# A minibinder for a bacterial DUF433 domain-containing protein

Target sequence: MKTSVKSVRINDATARDIEQLRRGRRATFSSLASELIAEAAKMRRCPGVVFADGPSGRRARIEGTGIEVWEVIASYLALGKDEKRLKKAYAWLSDRQLLAALGYYRAYPKEMEDLVDANRDMDENIVRERLPFVRRSPR

Starting binder sequence: SRFEKAKEKLLKKLKATTDVEEQKEFAAEFFEDVEEAEEDAAEGDPEEAVTEEDVGGVVGEAEQYMSPEAQYFLRMLYPVWLAQ

Computed backbone of the complex, before any changes:
């Protein structure tokens, strides 16, 4: 992991906002500021994606929904990267929403693939215990 | 069809509760019911055929009656089913 130190000036109002966000977390000012900067850059690069806290941590999600981007990517990969099948599987999402998820994957493929892989490994164990119909691949 | 009965059962149960753990249980039951419908289709009953569009439509509809935590649980199960 490569990091560097950069210095920025932050006005008092912004610094107070960050301090207030920090109180609900065990985060330093520096670590939270770094997170906010990274997320803002990603959202500027990838319209239609926002970041929010979820049950498994803070992750990219499709704006206006509770759906995390990696969930859609997991389905996309499971469907053999077939966009027509993906649209049918997520028929309640607009074309713009699905394109936002795919655009994010294109920009940050490792981030998404790491999340998909992590959840596949955990899901196979939990799902087998709770959904006995699930079978191991290949079929 | 067994799939349409499974859909109706899920939605009826979700409308009758606000309890998160019950909603998760009903989501898991729905996918078990879908598996049974898929088994019937594999044995040559074409009215039991189940598609990703069918199941995805139920996922989208069911979410409006579920808490955010239960919605996440439902969506975690869906990609697993799709991968089969």

All structures and effects on binding described here come from computational prediction, not from laboratory measurement.

## The binder's C-terminal end

The first candidate makes the swap L82E in the starting design, which serves as the current lead until a candidate improves on it. L82, in binder helix 4, rests against target S75, L79 and A89. The candidate comes out behind in the prediction and is dropped. It cannot be placed reliably on the target, probably because a carboxylate is costly to bury in this largely nonpolar patch.

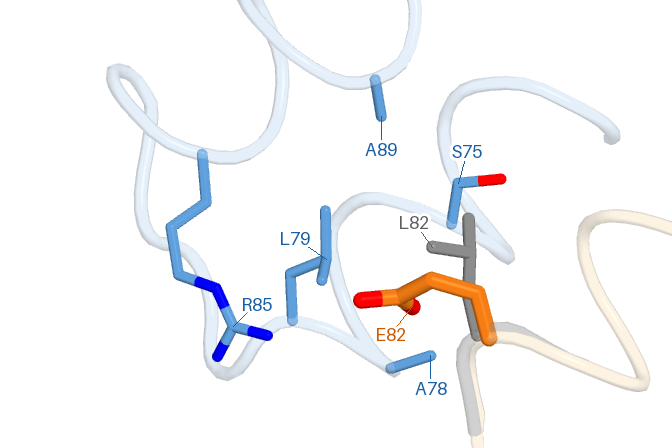
L82E, overlaid on the earlier design's pose near target S75, L79 and A89, with the old side chain in gray, the new one in orange and target residues in blue. Throughout, dashed lines are the polar contacts of just the one model drawn; a bond that most other predictions lack is treated as absent in the text.

Q84I changes the binder's terminal residue, which lies against target F133 and R139. Predicted binding is essentially unchanged, so Q84 stays. The isoleucine touches S137 and R139, and both this position and binder F31 lose contact with F133. The chain end may be too mobile for a hydrophobic side chain to add much.

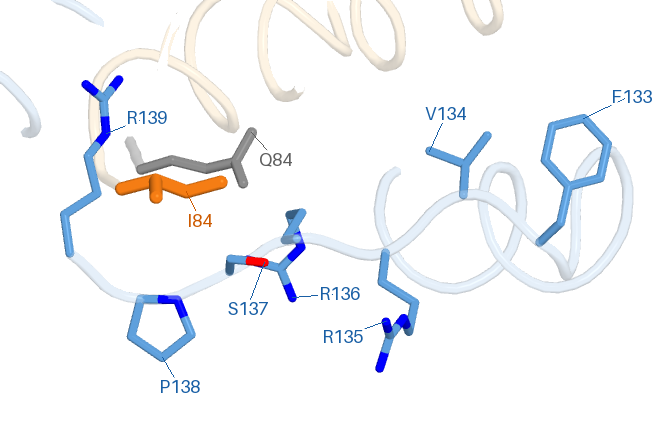
Q84I beside the target segment from F133 to R139.

## Around target L131 and F133

In binder helix 2, A28I replaces an alanine that only grazes target L131. The modelled interaction gets stronger, and the candidate becomes the current lead. I28 now sits against L131, while binder V80 gains contact with target D123. The larger aliphatic side chain likely fills space that a methyl group leaves open.

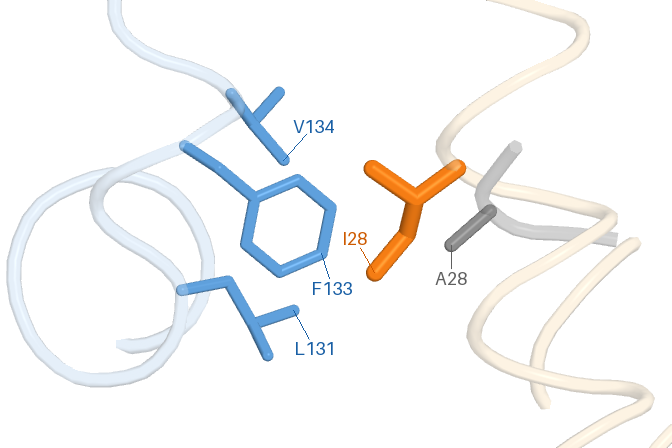
A28I with target L131, F133 and V134.

Further along the same helix is E35M. The glutamate touches target F133 in the starting design but has no consistent partner in the current lead. This swap is computed to be favorable and is carried forward. The methionine has no consistent partner in this model either, so the contacts leave the gain unexplained.

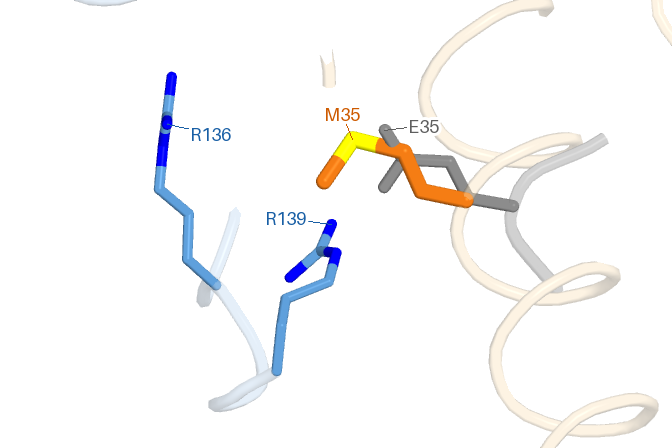
E35M with target R136 and R139.

V80L lengthens a helix 4 side chain that, in the current lead's model, only brushes target D123. The candidate is predicted to bind more tightly and takes over as the current lead. L80 reaches target R120, F133 and V134. Binder Y72 also meets target W70, and the backbone of binder M76 forms a hydrogen bond with target N119. Leucine's extra reach into a mostly hydrophobic site plausibly helps seat the whole helix.

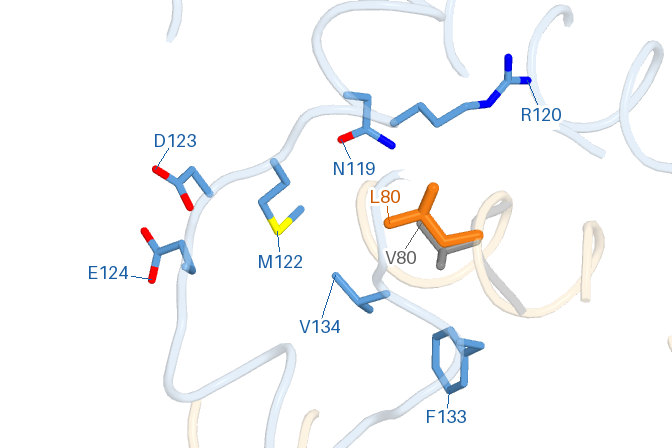
V80L among target R120, D123, F133 and V134.

L80D puts an acid at the same position, where the leucine lies against target R120, F133 and V134. The modelled interaction gets much weaker, and L80 is retained. No dependable bound arrangement emerges for this candidate. A short, charged side chain presumably gives up the hydrophobic contact with F133 and V134, and the nearby R120 does not appear to compensate.

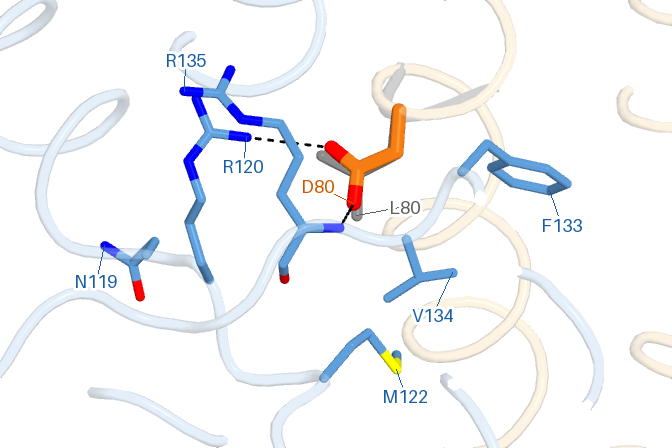
L80D with target R120, F133 and V134.

M35E restores the original residue in helix 2, where the methionine by now lies along target L131, P132 and F133. The candidate comes out level in the prediction, and M35 remains. The glutamate touches only F133. The methionine's broader contact thus seems to count for little here, and its earlier advantage may depend on the surrounding sequence.

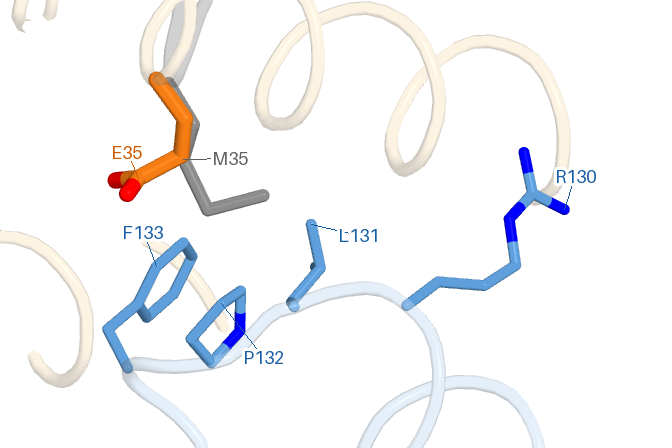
M35E alongside target L131, P132 and F133.

## Helix 4 and neighboring helix 2

Y78W alters a helix 4 tyrosine that rests on target A89 and Y90 and makes a hydrogen bond to the A89 backbone. The swap is computed to be strongly unfavorable and is discarded. Tryptophan still contacts A89 and Y90, but the hydrogen bond disappears. The site probably needs the precisely placed tyrosine hydroxyl, which a larger ring system does not replace.

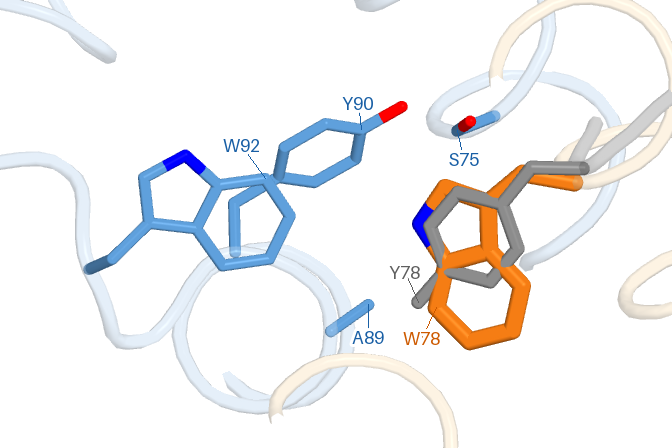
Y78W against target A89 and Y90.

The next candidate carries M76K. The methionine contacts target W70, N119 and M122, with a backbone hydrogen bond to N119. This one comes out ahead in the prediction and becomes the current lead. Lysine keeps the same partners and the same hydrogen bond, so the contacts alone do not account for the improvement. One possibility is that its long, unbranched chain packs as methionine does, while its amine better suits the polar surroundings of N119.

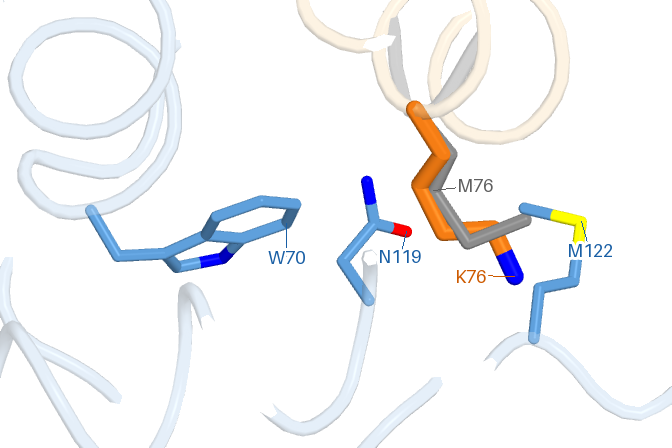
M76K with target W70, N119 and M122.

Back in helix 2, M35Q offers a neutral polar group in place of the methionine that spans target L131, P132 and F133. The modelled interaction is about as strong as before, and the current lead stands. Glutamine contacts only F133, while binder E52 picks up contact with target R85. As with the return to glutamate, the result suggests a tolerant position at the edge of the hydrophobic patch.

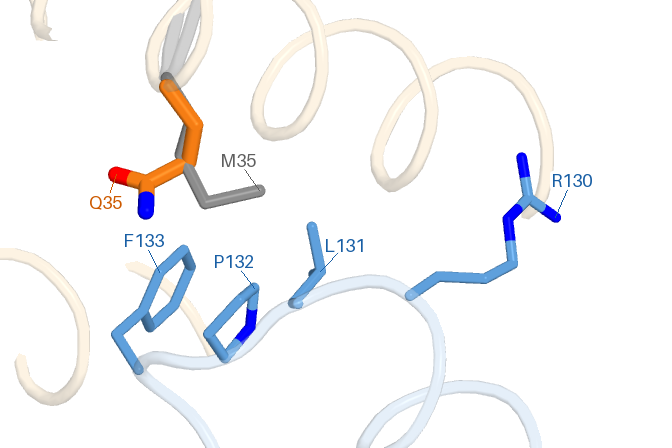
M35Q near target L131, P132 and F133.

E29Q removes the charge from a helix 2 residue in marginal contact with target R130. The swap is computed to be neutral and is not adopted. Glutamine stays just as peripheral, which suggests that the glutamate is too loosely associated with R130 for its charge to matter.

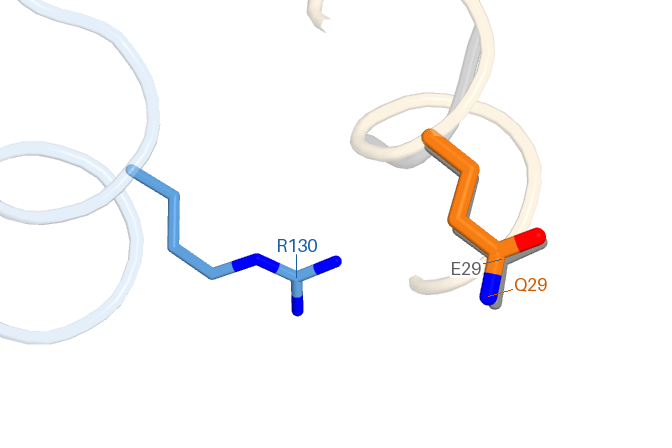
E29Q near target R130.

K76L introduces a branched hydrophobic residue where the lysine touches target W70, N119 and M122 and its backbone bonds to N119. The candidate is predicted to bind far more weakly, so K76 is kept. Leucine still meets W70 and M122 but loses N119 altogether. Along the helix, binder Y72, P79 and A83 lose their contacts with target W70, S75 and A78, respectively. Since methionine and lysine both engage N119, the likely problem is leucine's shorter, branched shape, which may disturb how the helix sits.

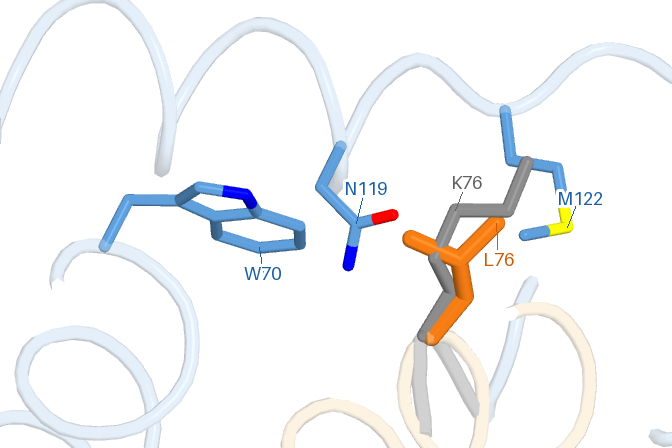
K76L with target W70, N119 and M122.

W81Y exchanges one aromatic residue for another in helix 4, where the tryptophan lies against target F133. The candidate falls far behind in the prediction and is set aside. Tyrosine also touches F133, but other contacts shift. Binder Y72 trades its hydrogen bond and packing with target E68 for a hydrogen bond to N119, binder F73 gains target M122, and binder E52 loses target A89. The broad indole ring may be needed to hold the binder in position, although these shifts do not readily explain so large a loss.

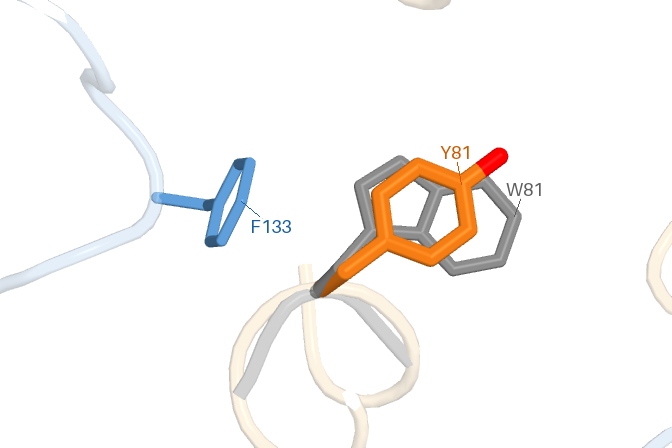
W81Y beside target F133.

## Around target E71, W92 and the R130–L131 segment

R75L replaces a helix 4 arginine that forms a salt bridge with target E71, a hydrogen bond to the backbone of G66, and packing contacts with I67 and E71. The modelled interaction gets weaker, and R75 stays. Leucine retains only the I67 contact, and binder Y72 loses its hydrogen bond to target E68 and its contact with W70. New hydrogen bonds appear from binder E63 to target W92 and from binder K76 to target N119, but they apparently cannot make up for the arginine's combination of packing and polar bonds.

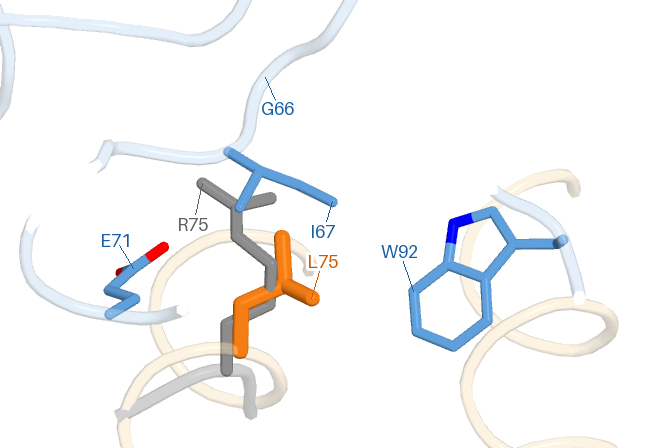
R75L with target G66, I67 and E71.

L77V shortens a helix 4 side chain that contacts target M122 and L131. Predicted binding hardly moves, and the current lead keeps its leucine. Valine touches F133 instead. This hydrophobic region seems to offer alternative partners, so either aliphatic residue can serve.

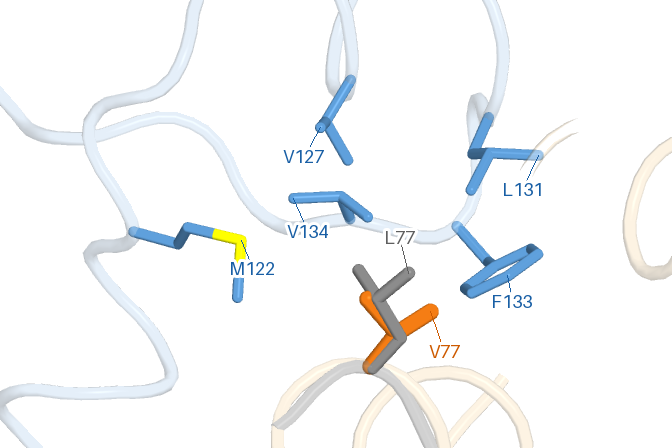
L77V among target M122, L131 and F133.

P79I changes a proline within helix 4 that sits against target A74 and S75. The swap is computed to be favorable, giving a new current lead. I79 contacts target W70, E71 and A74. Binder Y72 moves from target E68 to E71, binder F73 gains target M122, and binder K76 gives up target W70 while gaining a hydrogen bond to N119. Isoleucine probably covers the target helix better, and it also supplies the backbone NH that proline lacks, which may steady the binder's helix.

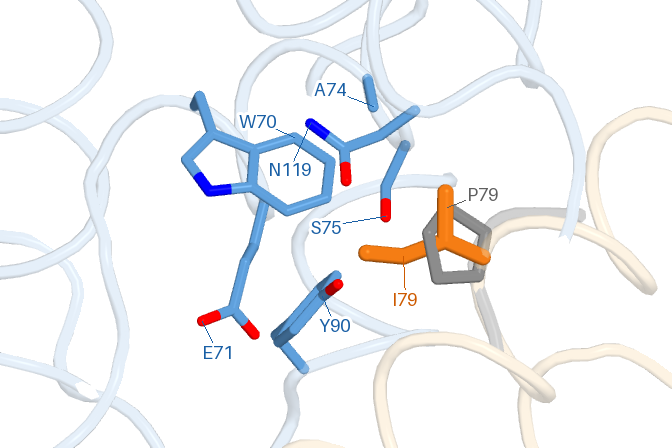
P79I with target W70, E71, A74 and S75.

R75K keeps a positive charge at the position that bonds to target E71 and the G66 backbone and lies against I67. The candidate is predicted to bind much more weakly and is not carried forward. Lysine preserves the salt bridge and hydrogen bond but no longer reaches I67. Binder V59, Y72 and K76 lose interactions with target W92, E71 and N119, respectively, although binder L82 gains target L79 and A89. With the leucine result, this suggests that neither charge nor hydrophobic contact suffices alone, and that the site favors arginine's length and flat guanidinium group.

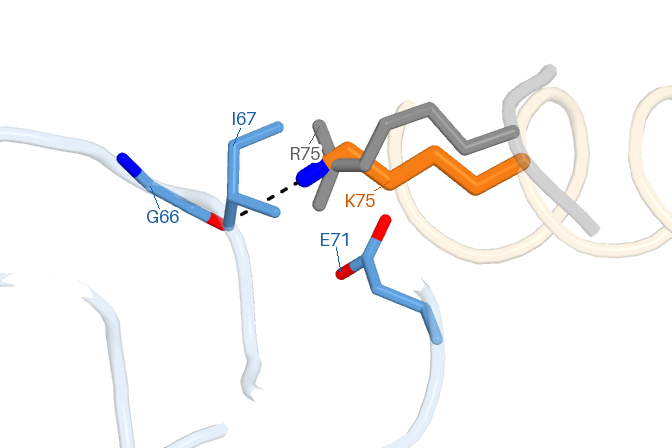
R75K with target G66, I67 and E71.

In binder helix 3, E63K reverses the charge of a residue that only skims target W92. The candidate comes out even with the current lead in the prediction, so E63 remains. Lysine lies against W92, and binder Y72 regains its hydrogen bond to target E68, while binder K76 loses one to N119. These changes may simply offset one another.

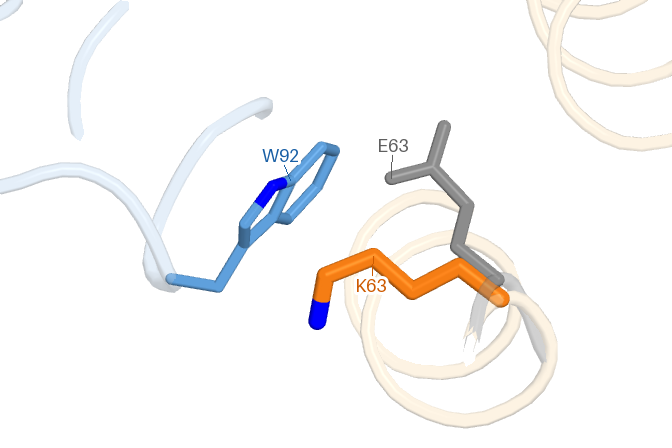
E63K next to target W92.

E29L places a hydrophobic side chain at the helix 2 position that just reaches target R130. The modelled interaction is neither clearly stronger nor weaker, and the swap is left out. Leucine comes into no closer contact with R130 than glutamate or glutamine does, consistent with a position on the fringe of the interface.

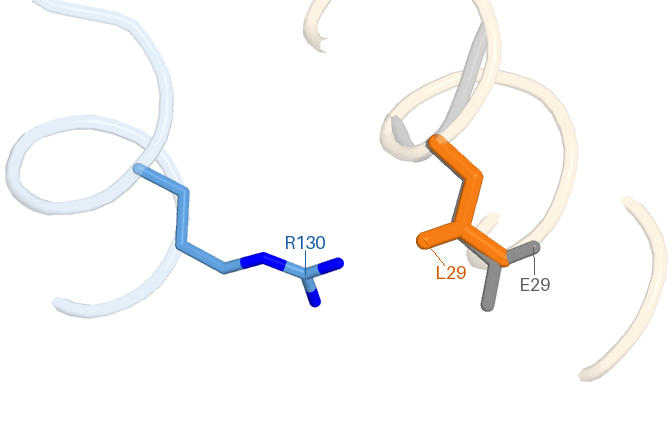
E29L near target R130.

## The resulting design and the target's preferences

The best design overall carries A28I+E35M+M76K+P79I+V80L. It comes out far ahead of the starting design in the prediction, and its interface is modelled with confidence.

Final binder sequence: SRFEKAKEKLLKKLKATTDVEEQKEFAIEFFEDVMEAEEDAAEGDPEEAVTEEDVGGVVGEAEQYMSPEAQYFLRKLYILWLAQ

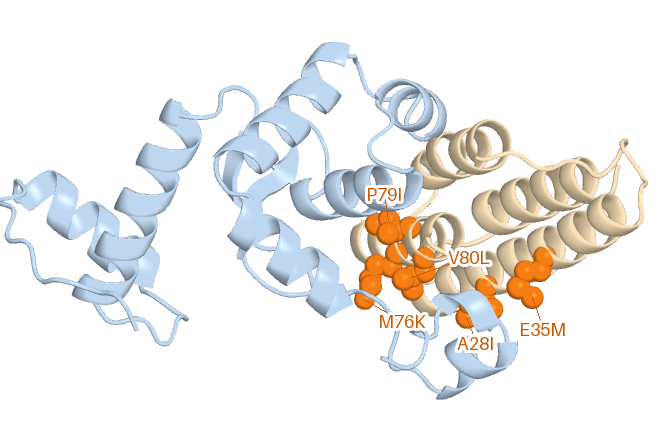
The whole final complex, with the target in pale blue, the binder in pale orange and side chains that differ from the start as orange spheres.

The predictions favor a binder whose helix 4 carries most of the interface, with a few specific side chains as anchors. These are arginine at 75 for target G66, I67 and E71, tyrosine at 78 for the backbone of target A89, and tryptophan at 81 against target F133. Position 76 does best with lysine, whose long, unbranched chain lies by target N119 and M122.

Around these anchors, the predictions favor aliphatic side chains large enough to reach the target: isoleucine at 79 against W70 and A74, leucine at 80 against F133 and V134, leucine at 82 near S75, and isoleucine at 28 against L131. The final model also has salt bridges from binder E25 and E32 to target R130 and from binder E52 to target R85, though no swap tests their importance. Binder positions 29, 63, 77 and 84 tolerate the alternatives tried, and methionine at 35 has no clear edge in the later comparisons.

The predictions argue against acidic residues at 80 and 82, against leucine at 75 or 76, and against keeping proline at 79. They also disfavor the seemingly conservative swaps R75K, Y78W and W81Y, where preserving charge or aromatic character is not enough to maintain the modelled binding.